# Fitting a helical minibinder to a GntR family regulator

A protein surface that mixes oily side chains with charged ones sets a binder two tasks: to cover the nonpolar patches closely, and to leave nearby charges with either water or a partner. The site here, on a GntR family transcriptional regulator from Kallipyga, is such a surface.

Target sequence: MTKTKAVFETVQDQILEDLLSGVYQAGDPVPDRESLRMAFRTNTETIDRAIQGLEARGLICREGEGLAFTRDGDRMALAREDLVQGHFQDFLDRARKLGMDDGEIRRFVLNKGGFHDQARG

Starting binder, 74 residues: SKEVIKRFLEMIEDIMEEAKKVKNKEERERVVRKFKEVIRLLREAIRKAKDPDLIDQLEFLLSFTRFLQSLFNQ

Co-folded model of the target and the binder:
Amino acid sequence: MTKTKAVFETVQDQILEDLLSGVYQAGDPVPDRESLRMAFRTNTETIDRAIQGLEARGLICREGEGLAFTRDGDRMALAREDLVQGHFQDFLDRARKLGMDDGEIRRFVLNKGGFHDQARG
Amino acid sequence: SKEVIKRFLEMIEDIMEEAKKVKNKEERERVVRKFKEVIRLLREAIRKAKDPDLIDQLEFLLSFTRFLQSLFNQ
């Protein structure tokens, strides 16, 4: 199975990460296409596809003459959960490539992720 | 090398310890910036590395760091 991301999917993910981390705020205008094209060093078709994907997910909306990030908290919550799950799956794939079993992975996360053991007492 | 991996692990652990103590917006933003910096350094290390085993280990750490960042941003 091939895990190849298209360029527009990478652009879409980076915009989403900025929204969810608070770099972009709910209701903020989306940067115009020229600004995005220059920032990502890509073509207009790629930017359009990335924006269309976020619009289709309800994370970007048309407002007046431009585009704005959604104010819809439910859609934000779903997108946040999807992002967490995706990064977790990528982490699992990489851990398994190194030969770690489920127990080793679990212990690594607990010890290196700063999560407390229930038996801390 | 193992020294490189150990240094990144220490940076990740330090970020997580700080993340547990965040009490305000300014401290939260500092942790966000630290995640971004470690991710940038990991990507640079992966780009420069030539040993496939080291690359696999760095990719593993990058994926872990991005996962932790995504949890922190919830």

Every structure and every effect on binding described here is a computational prediction, not a measurement. Each mutant is compared with the reference, the best design so far, and its substitutions are carried forward only when it becomes the new reference. Residues belong to the binder unless labelled as the target's.

## F60N

F60, on helix 3, lies against target F91, R94, A95, L98, M100 and F108. Asparagine here is predicted to diminish binding sharply. The mutant cannot be placed reliably on the target, probably because a small polar amide is a poor replacement for a ring in this largely nonpolar pocket.

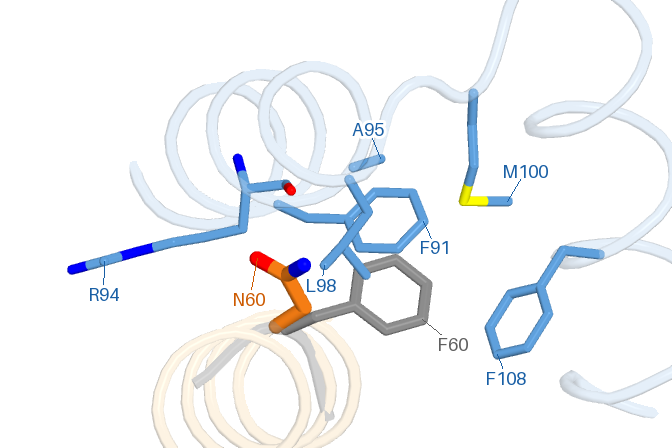
F60N laid onto the reference pose, with the old side chain gray, the new one orange, and target residues including F91, L98 and F108 blue. Dashes in these pictures mark polar contacts in a single prediction; the text follows the consensus of the predictions, so the two can differ.

## F67V

Two turns along, F67 rests on target H87 and F88. Substituting valine is predicted to diminish binding. Valine keeps both neighbours and adds target F91, while R66 loses its salt bridge to target E17 and new hydrogen bonds form elsewhere. The shorter side chain may make the helix settle differently.

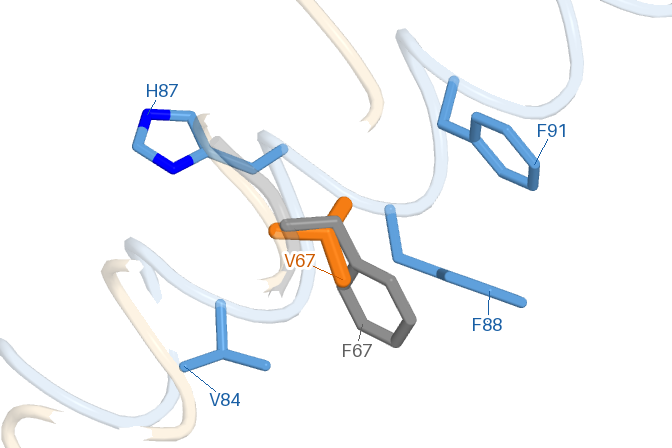
F67V beside target V84, H87, F88 and F91.

## F60Y

Tyrosine adds one hydroxyl to the ring nestled among target F91, L98 and F108. Predicted binding diminishes greatly. The ring retains its partners and also reaches target F115, but the R66 salt bridge goes, as does M16's contact with target G113. Together with F60N, this suggests that the pocket tolerates polar groups poorly.

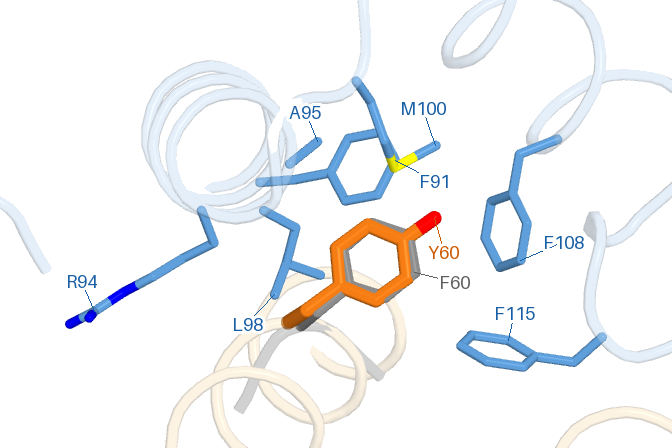
F60Y among target F91, L98, M100, F108 and F115.

## Q74D

The terminal residue, Q74, leans on target R80 and V84. Aspartate is predicted to diminish binding. Despite its complementary charge, it only grazes target R80, and may be too short to preserve glutamine's packing.

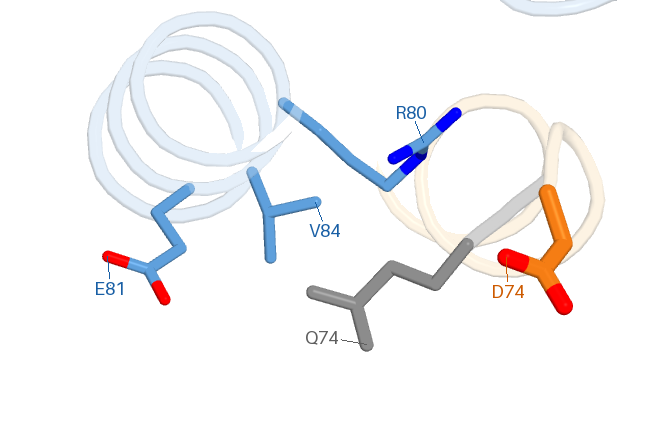
Q74D near target R80, E81 and V84.

## L71A

L71, on helix 3, only brushes target V84 and F115. Trimming it to alanine leaves predicted binding about the same. Alanine still skims target V84, so leucine's extra bulk appears to contribute little.

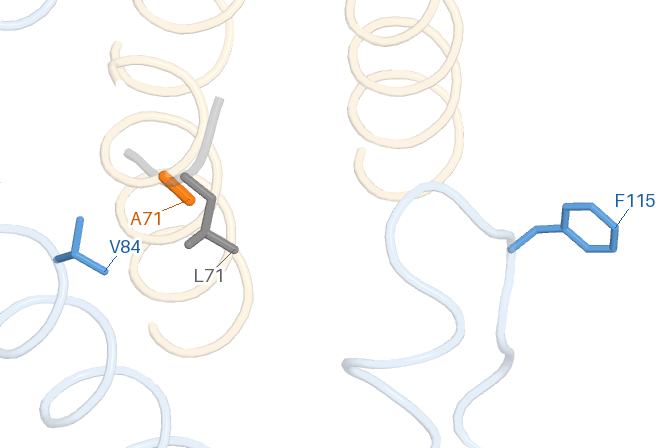
L71A with target V84 and F115.

## F64I

F64, midway along helix 3, contacts target F91, F108, V109 and K112. With isoleucine, binding is predicted to diminish steeply, and no dependable bound arrangement emerges. Hydrophobicity alone seems insufficient: a branched side chain probably cannot fill the space of a flat ring.

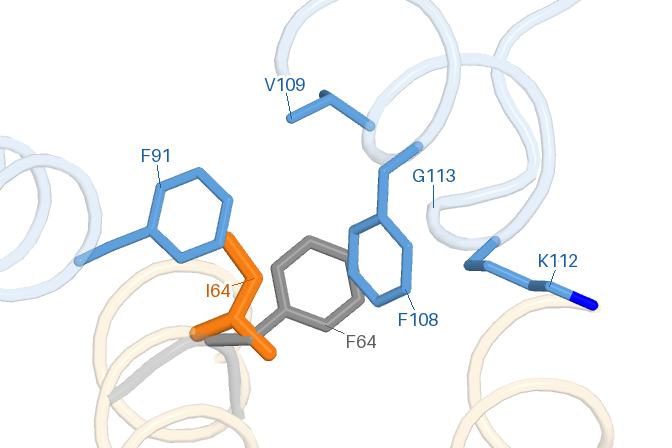
F64I overlaid on the reference pose, with target F91, F108, V109 and K112.

## L9T, D53R and Q69M

L9, on helix 1, touches target F108 and K112, whereas D53 and Q69, on helix 3, have no lasting target contact. Together the substitutions are predicted to boost binding, and this mutant becomes the reference. T9 keeps only target K112, R53 grazes target L98, and M69 lies against target E17. Methionine's new packing may help, but the three effects cannot be separated.

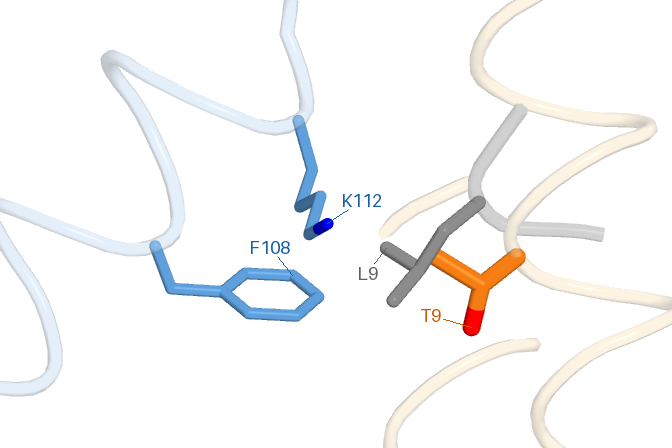
L9T beside target F108 and K112.

## V32N

On helix 2, V32 is just within reach of target S21. Asparagine is predicted to boost binding and joins the reference. It hydrogen-bonds to the backbone of target S21, while L68 gains contact with target G113. The amide plausibly satisfies a polar group that valine cannot.

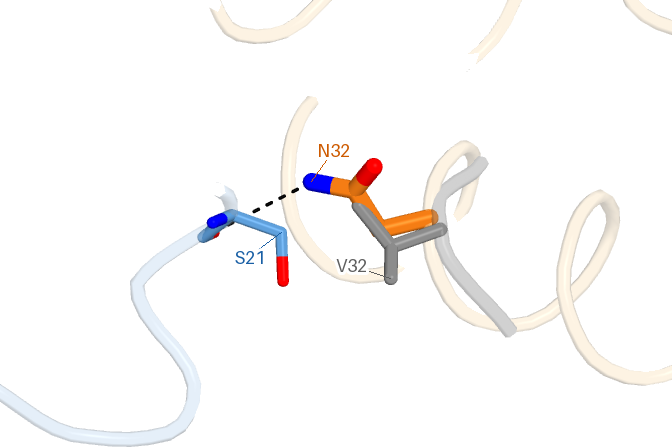
V32N next to target S21.

## N73H

Near the end of helix 3, N73 touches target L20 and S21 and makes a backbone hydrogen bond to target R80. Predicted binding diminishes with histidine. Both packing contacts survive but the hydrogen bond does not, perhaps because the bulkier ring displaces the helix end.

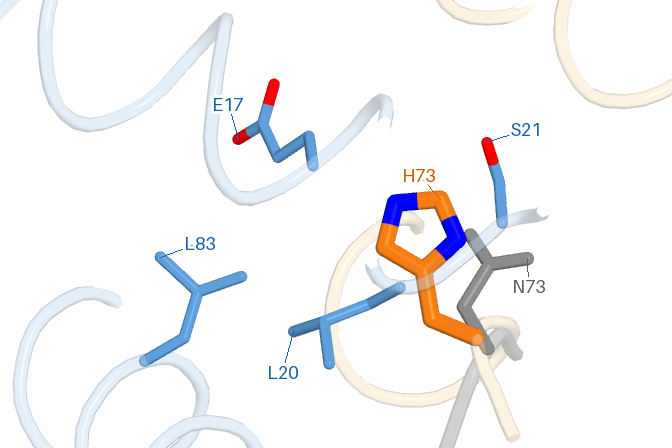
N73H with target E17, L20, S21 and L83.

## I39K

I39, on helix 2, makes no consistent contact with the target. Lysine is predicted to boost binding, giving a new reference. K39 forms a salt bridge with target E17, and M69 settles against that glutamate, although the R66 bridge and the N32 hydrogen bond disappear. Lysine's reach and positive charge probably suit this acidic patch.

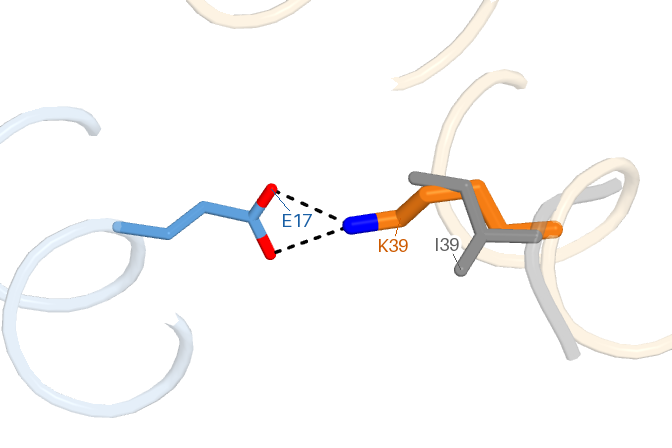
I39K and target E17.

## I12W, L61M and L71M

I12, on helix 1, has no steady target partner; on helix 3, L61 skims target F108 and L71 now rests on target V84. The triple substitution is predicted to leave binding essentially unchanged. W12 reaches target F108, M61 has no lasting contact, M71 keeps target V84, and E13 loses its packing against target K112. Small gains and losses may cancel.

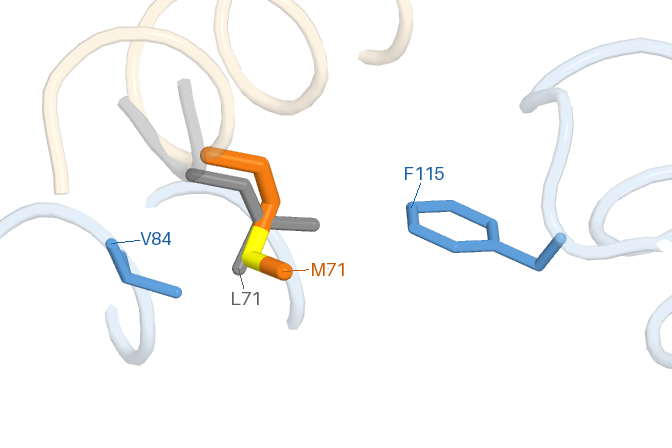
L71M near target V84 and F115.

## Q74Y

In the current reference, Q74 packs against target V84 alone. Tyrosine is predicted to diminish binding severely. It adds target L20, S21 and R80 as neighbours, but S70 leaves target L83 and N73 loses its hydrogen bond to target R80. The ring may win its contacts by disturbing those of the helix end.

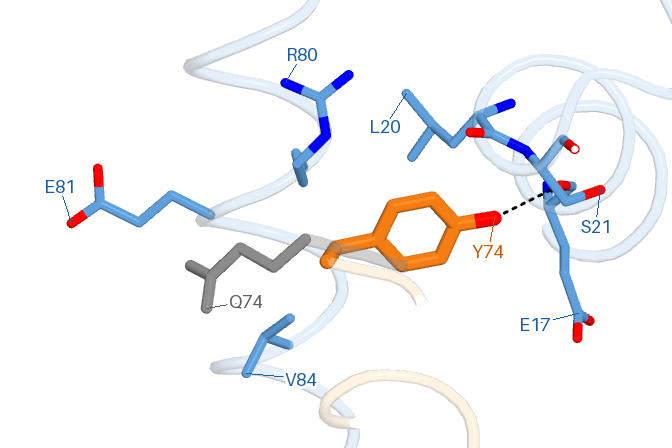
Q74Y among target L20, S21, R80 and V84.

## D56E, E59I and N73S

On helix 3, D56 and E59 form salt bridges with target K97 and R94 respectively, while N73 touches target S21 and bonds to target R80. Changing all three greatly diminishes predicted binding. Both bridges vanish, as does the one from E13 to target K112, though R66 regains target E17. S73 keeps the backbone hydrogen bond. The lost charge pairs are a likely cause, but no single substitution can be blamed.

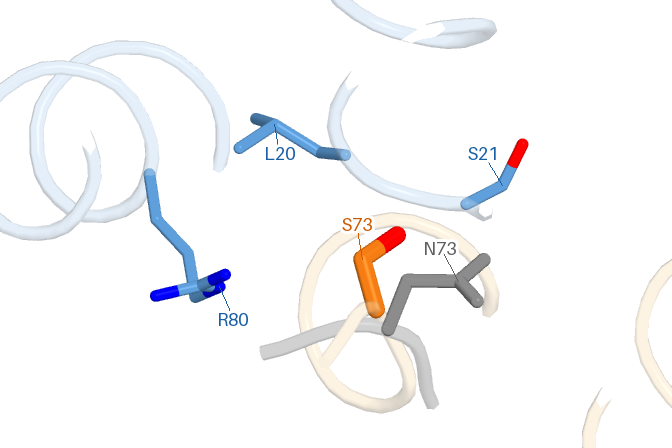
N73S beside target L20, S21 and R80.

## F60Y, F64L and F67N

These three helix 3 rings cover a surface that includes target H87, F88, F91 and F108. Replacing them together is predicted to diminish binding drastically. The binder finds no convincing placement, consistent with the earlier single substitutions at these positions.

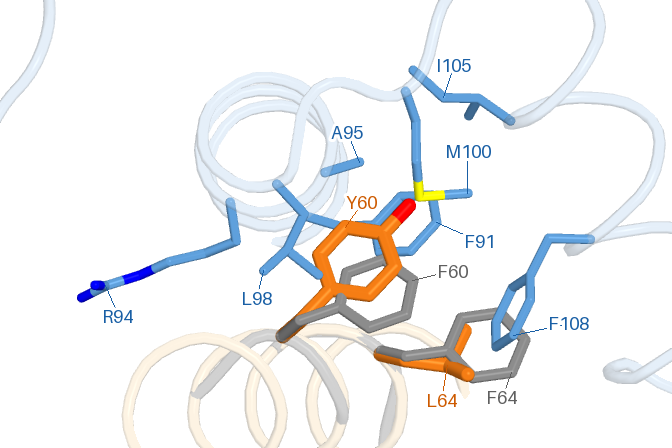
F60Y and F64L superimposed on the reference pose, with target F91, L98, I105 and F108.

## E13D

E13, on helix 1, lies along target K112 and forms a salt bridge with it. Shortening it to aspartate makes little difference to predicted binding. D13 scarcely reaches the lysine, M16 now packs there, and a few other contacts lapse. This bridge therefore seems dispensable.

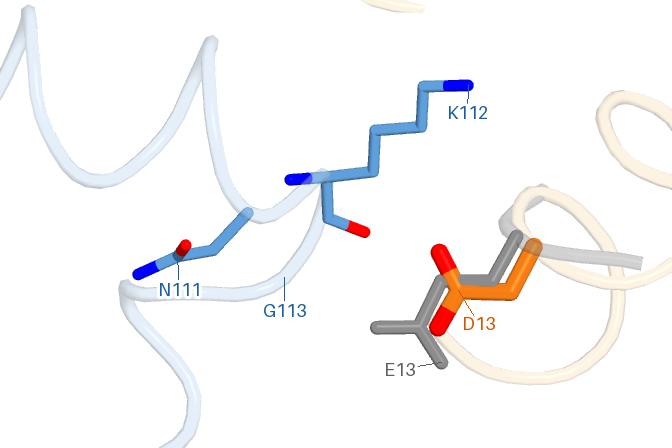
E13D with target N111, K112 and G113.

## R66L, F67D and N73D

Along helix 3, R66 touches target H87, F67 covers target H87 and F88, and N73 meets target S21 and R80. Binding is predicted to diminish sharply for this mutant, and its position on the target is uncertain. Burying a charge at position 67 could be costly, though the other substitutions may contribute.

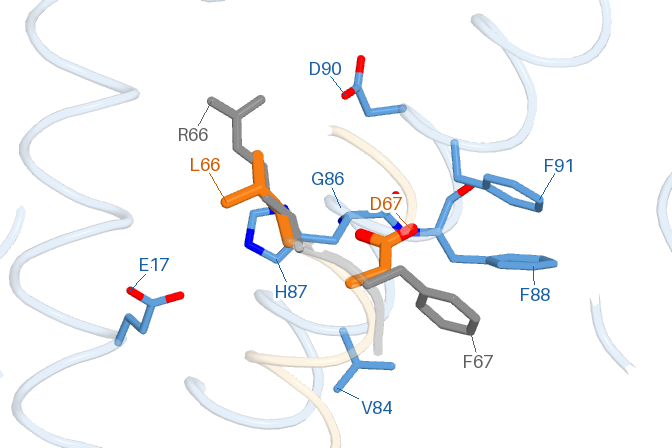
F67D and R66L laid onto the reference pose, near target E17, H87, F88 and D90.

## What this target wants from a binder

The best design carries L9T, V32N, I39K, D53R and Q69M, a combination predicted to boost binding greatly over the start, with a confidently modelled interface.

Final sequence: SKEVIKRFTEMIEDIMEEAKKVKNKEERERVNRKFKEVKRLLREAIRKAKDPRLIDQLEFLLSFTRFLMSLFNQ

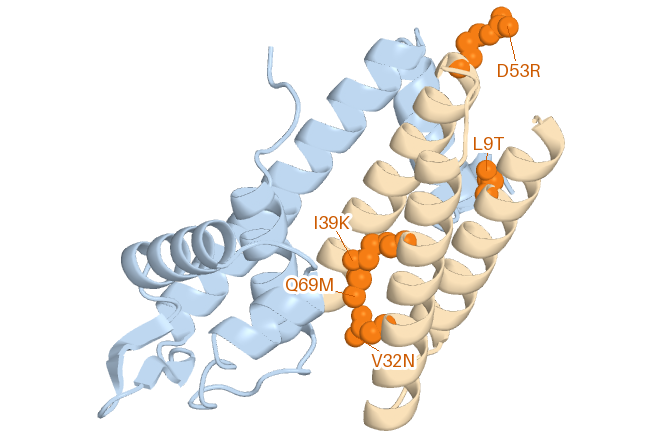
The final complex, with the target pale blue, the binder pale orange, and side chains that differ from the start as orange spheres.

The predictions favor phenylalanines at 60, 64 and 67, forming a stripe along helix 3 against the target's nonpolar surface. Around it they favor complementary polar groups: lysine at 39 for target E17, asparagine at 32 near target S21, and probably acids at 56 and 59 for target K97 and R94. At the chain's end they prefer N73, with its backbone hydrogen bond, and Q74. T9, R53 and M69 are supported only as a group, while positions 13 and 71 tolerate the changes tried.

The predictions argue against polar groups in the pocket around position 60, smaller side chains in place of the rings, and bulky residues at 73 or 74, even when these touch more of the target.